The target was a DUF4397 domain-containing protein from Actinomycetota.

Target sequence: MTVHDPEDSPAPLPDGSYDVFVVNADDLPTAGGSTTALDLTIVSGEHRAETFALTAPVRLGEPTDLIGLPATLTIDAGAPSVRIDR

Starting antibody Fv, numbered sequentially along each chain: VH: QVQLVQSGGEVKKPGASVKVSCKASGYTSTDYRISWVRQAPGQGLEWMGWINPSDGKTNYEQKFQGRVTMTTDTSTGTAYMELRSLTSDDTAVYYCARRRIVYGGLFSRYIMDVWGQGTTVTVSS VL: DIQLTQSPDSLAVSLGERATINCKSSQSGDPDEIVFPSIAWYQQKPGQPPKLLIYWDSTRFSGVPDRFSGSGSGTDFTLTISSLQAEDVAVYYCQQQPLKYYTFGGGTKVDIK

In silico complex, binder last:
Amino acid sequence: MTVHDPEDSPAPLPDGSYDVFVVNADDLPTAGGSTTALDLTIVSGEHRAETFALTAPVRLGEPTDLIGLPATLTIDAGAPSVRIDR
Amino acid sequence: QVQLVQSGGEVKKPGASVKVSCKASGYTSTDYRISWVRQAPGQGLEWMGWINPSDGKTNYEQKFQGRVTMTTDTSTGTAYMELRSLTSDDTAVYYCARRRIVYGGLFSRYIMDVWGQGTTVTVSS
Amino acid sequence: DIQLTQSPDSLAVSLGERATINCKSSQSGDPDEIVFPSIAWYQQKPGQPPKLLIYWDSTRFSGVPDRFSGSGSGTDFTLTISSLQAEDVAVYYCQQQPLKYYTFGGGTKVDIK
């Protein structure tokens, strides 16, 4: 991870909503149980086929039930949130 | 030598207002938002909101909406925080802090990398 | 809304020994919207403003000595001072970094035993 001066920064994902797809999911053990690591890809627009990983703070269910699901990525002031379509 | 220098401490009566200044130096003040954070005696840090000096947009913590006004003077690089209808619960040290964006892959987060020295506001009857 | 719980409230550690500070996050709100928190750590020495130590869970800010390290993920995060120095006497705050929730933990006071 790097620190960027706003004047010198290239634009990462702009704020907005993106249609994404769960391409992989895994259980990650923690001291208090487990969480879910997600691999996602953007399915349309200028960022189509860009992939990224996010680790949820809670377990989201069986990993095999998550793989293949569509979801919505929302970027709000640079911060991601995801709503998985179940 | 990036720094934020705040105005001096103030003593106020309940019901009054206070306006704290925060002068930026060593960087282009319009490139970064300014957060305001307060700390009551013996207590933790409480975020109040931020202002964007480039366009004057603000985002206030819900607790302070209606009582706080944040402004800037871009010609002097100075941010201001005014808190109205003061009560004894508003006795605190008030800090300004520069908000800086950091990136990780496609995402970003914010840090407060430079802090002012603090302004003590005492509200007593 | 995200709540941050720090533990312990205070600790005393002998010079040169390890200090360990914990921060635990909890979430409330829409259960169908998954947020992805990250943690920053701030140091506040007596009579001084806070200073940034660690951001994005484990990234050390510029100029911070390497005895300070951050770790953890999900809901459980740790700040470790590997060999406590006298100048490390301070209160340490964790902060949740999601944009909408600038929540600070309650602080952990570190003193020399």

All structures and outcomes described here were predicted by computation, and none was measured.

The first variant combined VH Leu106Thr with VL Phe36Trp. The leucine had touched target Leu13 and Phe52, while the phenylalanine lay across target Leu54, Thr55, Ala56, Pro80, Ser81 and Val82. The variant scored far below the starting design, which remained the baseline. No reliable binding pose emerged. Tryptophan may have been too bulky, or threonine too small and polar.

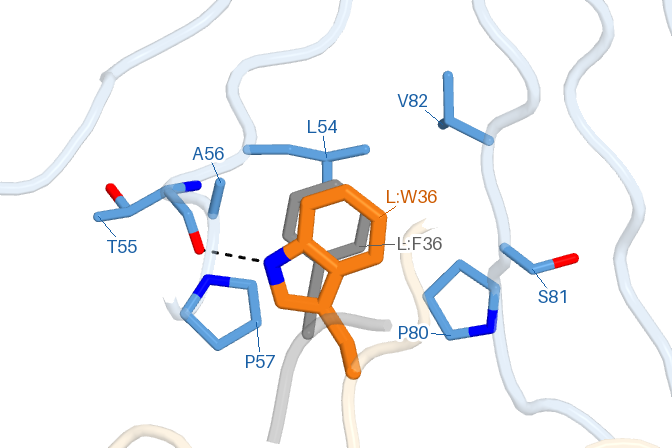
VL Phe36Trp is shown with the old side chain in gray, the new one in orange, and target residues including Leu54, Pro80 and Val82 in blue. Throughout, dashed lines are the polar contacts of just the one model drawn; the text follows the consensus of the predictions, so the two can differ.

Next came VH Tyr103Leu and VH Leu106Gln. The tyrosine had contacted target His4 and Pro12 and shared a backbone hydrogen bond with Thr2; the leucine rested on target Leu13 and Phe52. The pair was predicted to destabilize the complex. The pose shifted, VH Leu103 retained only target Pro12, and VH Gln106 kept target Phe52 while bonding to the Thr51 backbone. That bond probably did not repay the lost contacts.

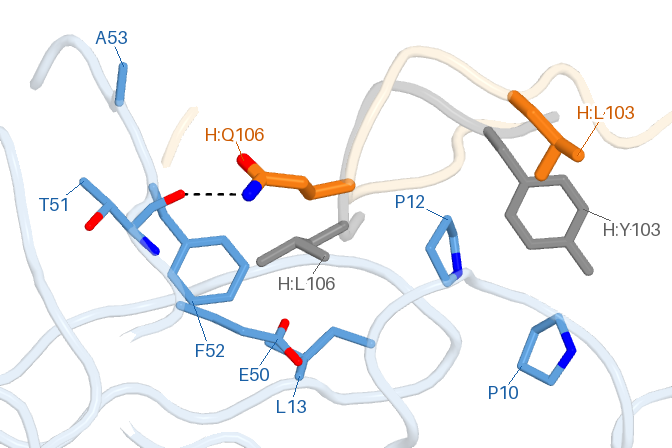
VH Tyr103Leu and Leu106Gln appear with target Pro12, Leu13, Thr51 and Phe52.

VH Arg109Tyr was paired with VL Ile34Arg. The arginine had only grazed target Gly78, Ala79 and Pro80. The isoleucine sat against target Ala56, Leu60 and Ile84, with a backbone hydrogen bond to Val82. This variant fell far below the baseline and could not be placed with confidence. A charge entering that hydrophobic patch was a plausible cause.

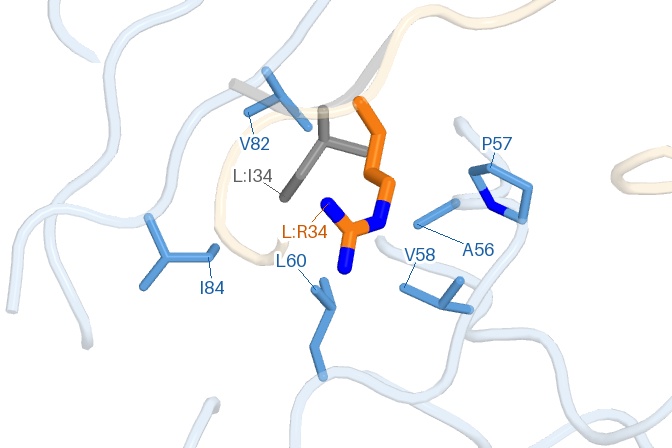
VL Ile34Arg is drawn with target Ala56, Leu60, Val82 and Ile84.

VL Phe36Tyr and VL Leu99Val altered the ring spanning the target's Leu54 and Val82 strands and a leucine touching target Ala77. Together they were predicted to destabilize the complex greatly. Both were chemically modest replacements, and without a dependable pose no contacts could explain the loss.

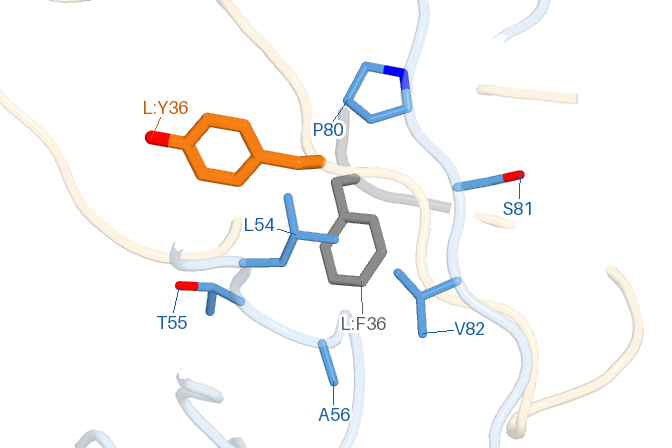
VL Phe36Tyr is shown beside target Leu54 to Ala56 and Pro80 to Val82.

Another variant carried VH Leu106Arg, at the contact with target Leu13 and Phe52, and VL Lys100Arg, at a salt bridge to target Asp76. It scored above the starting design and became the baseline. VH Arg106 contacted target Pro10 and Leu13, hydrogen-bonded to the Ala11 and Leu13 backbones, and formed a salt bridge with Glu50. VL Arg100 preserved the bridge to target Asp76. The VH arginine seemed to suit its site by offering a long stem for packing and a charged tip, although the two replacements were not tested separately.

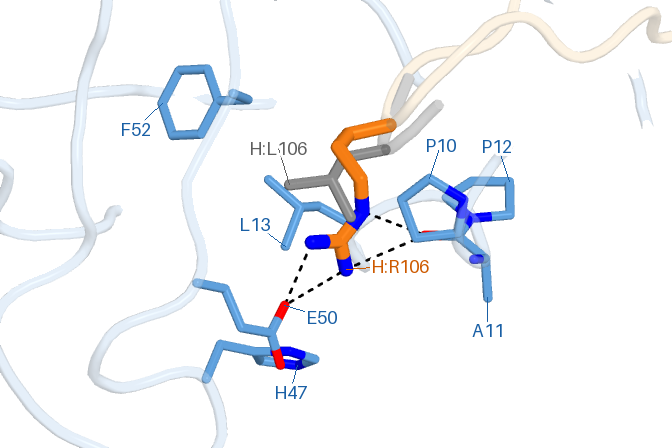
VH Leu106Arg appears among target Pro10, Ala11, Leu13, Glu50 and Phe52.

VH Ser108His and VL Arg100Leu followed. The serine had shared a backbone hydrogen bond with target Gly78, and the arginine had paired with target Asp76. The result scored below the baseline. Histidine still bonded to target Gly78 and reached Pro12, while leucine merely rested against target Asp76. Losing the charge pair probably outweighed the added packing.

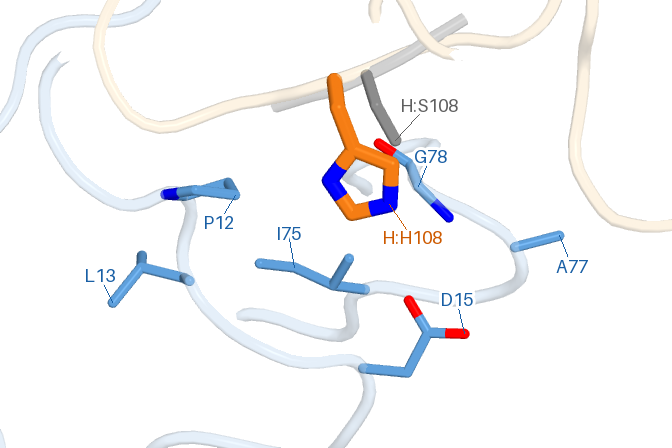
VH Ser108His is shown with target Pro12, Ala77 and Gly78.

VH Arg100Glu and VL Leu99Gly changed two peripheral residues. In this baseline the arginine had no persistent target contact, and the leucine only brushed target Asp76 and Ala79. The replacements were predicted to stabilize the complex, and both were carried forward. Neither new residue made a firm contact. Elsewhere, VH Phe107 gained target Leu73, VL Pro37 gained target Pro57, and VL Gln97 bonded to the backbone of target Ala77. The benefit was presumably indirect, perhaps from the loops settling differently.

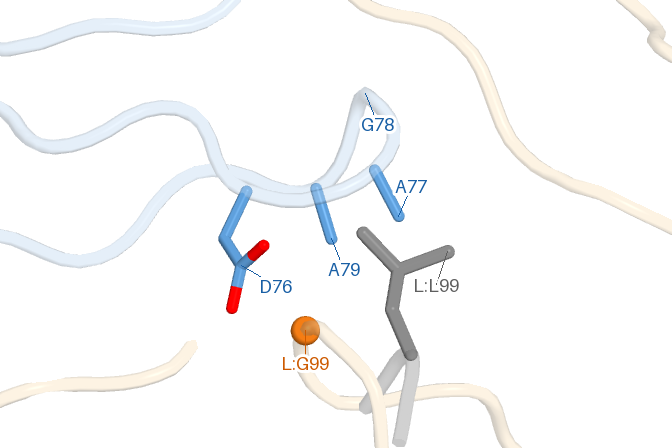
VL Leu99Gly is drawn beside target Asp76 to Ala79.

VH Ile101Val altered a residue with no lasting target contact, and its companion, VL Glu33Asn, one that now only skimmed target Ser81, Val82 and Arg83. The variant scored below the baseline. Valine lightly touched target Thr2 and Val3, and asparagine kept the glutamate's faint contacts. These small differences did not explain the decline.

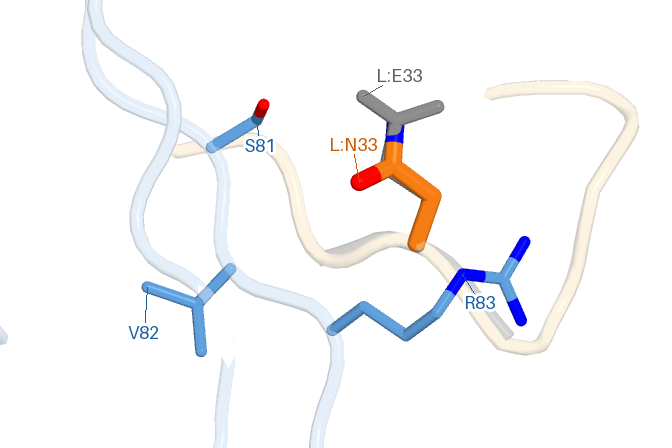
VL Glu33Asn appears with target Ser81, Val82 and Arg83.

VH Arg106Leu was combined with VH Phe107Leu. The arginine had engaged target Ala11, Leu13 and Glu50, and the phenylalanine nestled among target Phe52, Leu54, Leu73, Ile75 and Pro80. A large destabilization was predicted. VH Leu106 lost the bonds to target Ala11 and Glu50, and VH Leu107 reached only target Leu54 and Pro80. Missing polar bonds and an underfilled hydrophobic pocket likely both contributed.

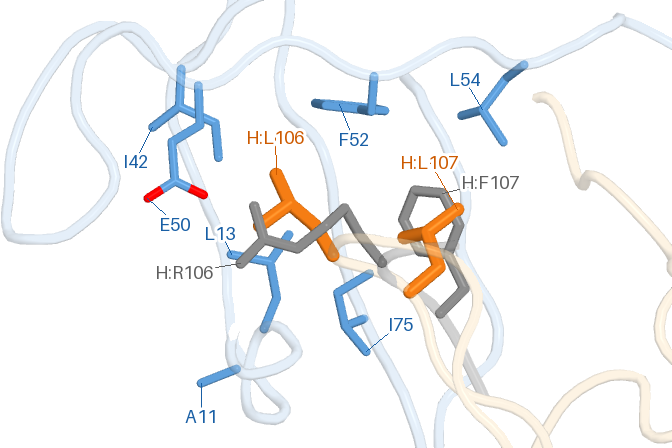
VH Arg106Leu and Phe107Leu are shown with target Leu13, Glu50, Phe52, Leu54 and Ile75.

VH Phe107Val changed the same pocket residue, alongside VH Tyr110Leu at a contact with target Ala77. This variant scored far below the baseline, and its placement was uncertain. Valine, shorter still than leucine, probably could not fill the space the ring had occupied, though removing the tyrosine may also have mattered.

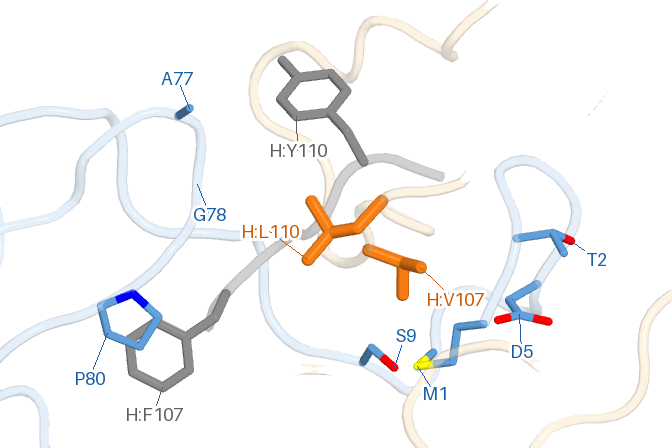
VH Phe107Val and Tyr110Leu are laid onto the earlier design's pose, with target residues including Ala77, Gly78 and Pro80.

VL Asp30Glu and VL Ile34Pro came next. The aspartate had formed a salt bridge with target Arg83, while the isoleucine combined hydrophobic packing with its backbone bond to target Val82. The pair was predicted to destabilize the complex severely, and no trustworthy pose was found. Proline lacks an amide hydrogen and restricts the backbone, so it may have disrupted pairing with the target strand.

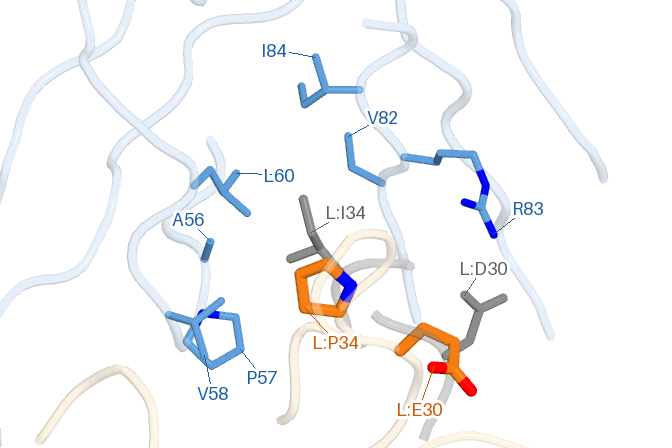
VL Asp30Glu and Ile34Pro appear with target Leu60, Val82, Arg83 and Ile84.

VL Glu33Lys and VL Gly99Asn replaced residues in light contact with the target, the former at Ser81 to Arg83 and the latter at Asp76, Ala77 and Ala79. The variant came in below the baseline. Lysine leaned on target Ser81 and asparagine added no firm contact, while VH Phe107 lost target Leu73 and VL Gln97 lost its bond to target Ala77. Restoring a side chain at VL position 99 may have undone the earlier loop adjustment.

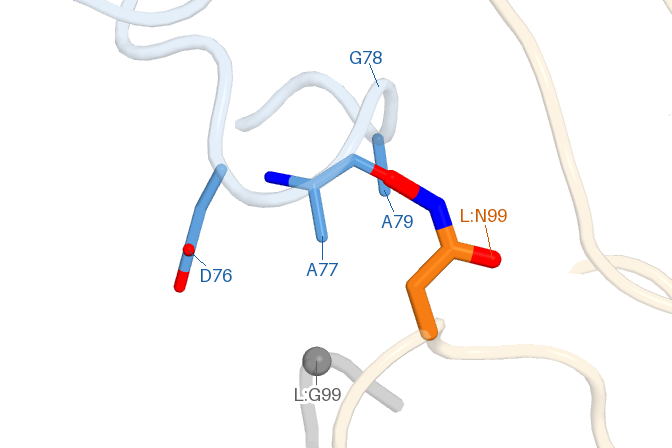
VL Gly99Asn is shown near target Asp76 to Ala79, with the old binder laid onto the new pose.

VH Val102Leu, at a position then without a stable target contact, accompanied VL Phe36Asn, at the ring covering target Leu54 to Ala56 and Pro80 to Val82. The variant scored far below the baseline and gave no convincing pose. A small polar amide was probably a poor substitute for that broad aromatic surface.

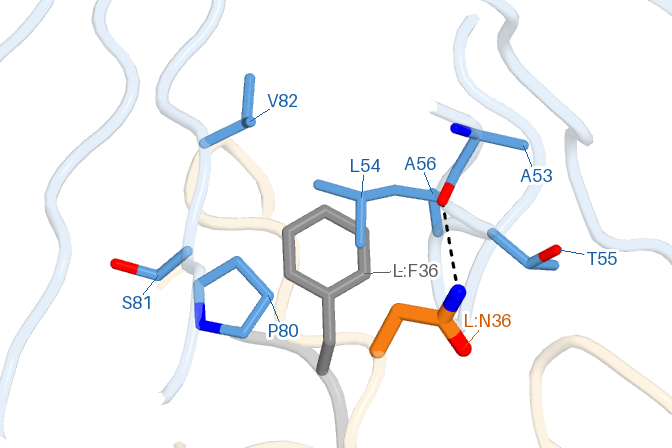
VL Phe36Asn is drawn with target Leu54, Ala56, Pro80 and Val82.

VH Arg106Phe and VL Phe36Leu replaced the partner of target Glu50 and the same strand-spanning ring. They were predicted to destabilize the complex strongly, leaving the binding geometry unresolved. Phenylalanine cannot form a salt bridge, and leucine offers less flat surface than a ring, so either could have been costly.

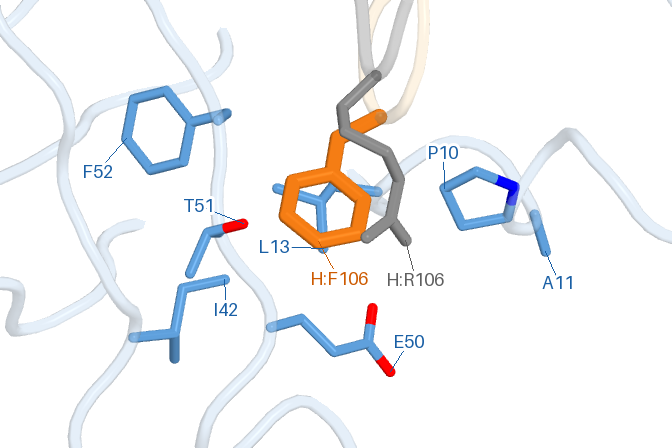
VH Arg106Phe appears with target Ala11, Leu13, Glu50 and Phe52.

VH Gly104Ile and VL Thr59Tyr enlarged two residues that had no consistent contact with the target. This variant scored below the baseline. Tyrosine packed against target His4 and isoleucine grazed it, but VH Phe107 lost target Leu73. Added contact with the target's possibly flexible N-terminal segment seemed to be worth little.

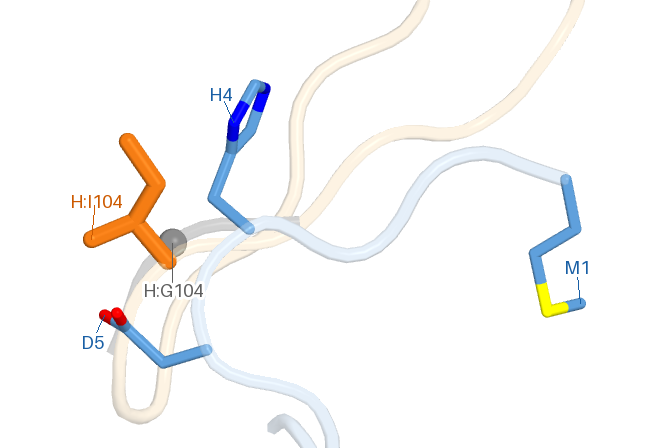
VH Gly104Ile is shown with target Met1, His4 and Asp5.

VL Asp32Asn and VL Glu33Phe replaced neighboring acids. The aspartate had rested against target Arg83, and the glutamate had loosely approached target Ser81 to Arg83. The variant was predicted to stabilize the complex and became the baseline. Asparagine made a backbone hydrogen bond with target Ile84 and both touched and bonded to Arg86. Phenylalanine lay against target Ser81 and Arg83. Together they appeared to extend the pairing along this strand and cover more of its surface.

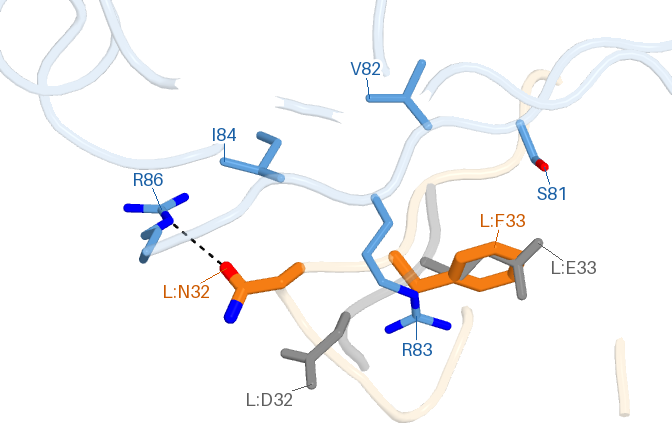
VL Asp32Asn and Glu33Phe appear with target Ser81, Arg83, Ile84 and Arg86.

VL Asn32Pro and VL Phe36Leu changed the new partner of target Ile84 and Arg86 and the ring over target Leu54 and Val82. The variant scored far below the baseline. Proline touched only target Arg83, and leucine held no steady contact. VL Asp30 also lost its salt bridge, and VL Ile34 lost target Leu60 and Ile84, suggesting that much of the loop had loosened.

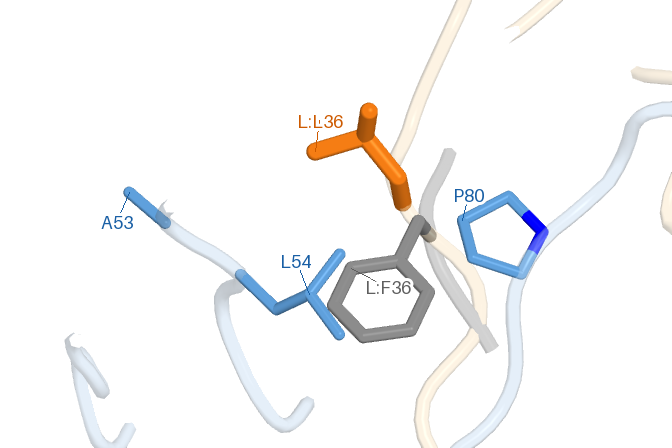
VL Phe36Leu is shown with target Ala53, Leu54 and Pro80, with the old binder laid onto the new pose.

VH Arg106Pro was paired with VL Phe36Tyr. The arginine had engaged target Pro10, Ala11, Leu13 and Glu50, and the phenylalanine had spanned its two target strands. The predicted destabilization was large. Proline kept the contacts with target Leu13 and touched Phe52, but lost Pro10, Ala11 and Glu50. Tyrosine retained all of the ring's contacts. The missing arginine interactions offered one explanation, though both variants containing VL Tyr36 fared poorly, so its hydroxyl may also have carried a cost.

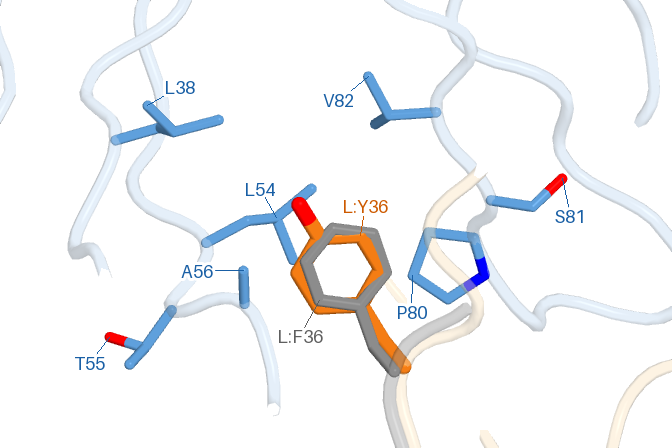
VL Phe36Tyr is drawn with target Leu38, Leu54, Ala56, Pro80 and Val82.

The best design carried VH Arg100Glu and Leu106Arg with VL Asp32Asn, Glu33Phe, Leu99Gly and Lys100Arg. It scored far above the starting design, and its interface was predicted with confidence.

Final sequence: VH: QVQLVQSGGEVKKPGASVKVSCKASGYTSTDYRISWVRQAPGQGLEWMGWINPSDGKTNYEQKFQGRVTMTTDTSTGTAYMELRSLTSDDTAVYYCARREIVYGGRFSRYIMDVWGQGTTVTVSS VL: DIQLTQSPDSLAVSLGERATINCKSSQSGDPNFIVFPSIAWYQQKPGQPPKLLIYWDSTRFSGVPDRFSGSGSGTDFTLTISSLQAEDVAVYYCQQQPGRYYTFGGGTKVDIK

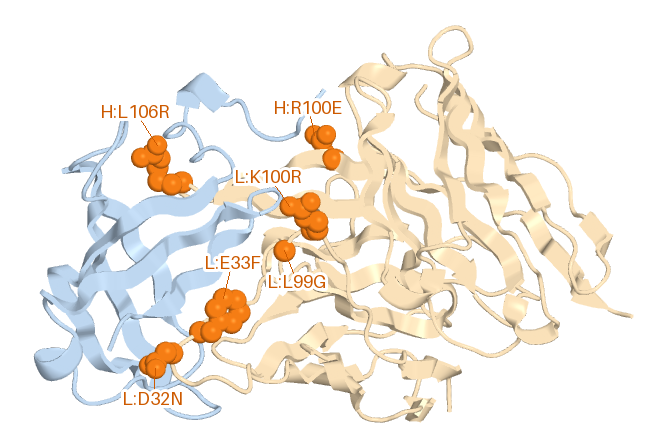
The whole final complex is shown with the target in pale blue, the binder in pale orange, and side chains that differ from the start as orange spheres.

Against this target, the predictions favored a hydrophobic core supplied by two loops. In CDR-H3, VH Phe107 placed an aromatic ring among target Phe52, Leu54, Ile75 and Pro80. In CDR-L1, VL Phe36 laid an unsubstituted ring across two target strands, and VL Ile34 offered a branched nonpolar side chain to target Ala56, Leu60, Val82 and Ile84.

Around that core, they favored complementary charges: arginine at VH 106 for target Glu50, a basic residue at VL 100 for target Asp76, and aspartate at VL 30 for target Arg83. They also favored VL Asn32 with Phe33 along the target segment from Ser81 to Arg86, and VL Gly99 with VH Glu100, apparently for indirect reasons.

The predictions disfavored smaller side chains at VH 107, every replacement tried at VL 36, arginine at VL 34, and proline at VL 32, VL 34 or VH 106. Trading salt bridges for packing, or adding bulk near target His4, also scored poorly. Because replacements always came in pairs, these preferences remained inferences, best supported where several variants agreed.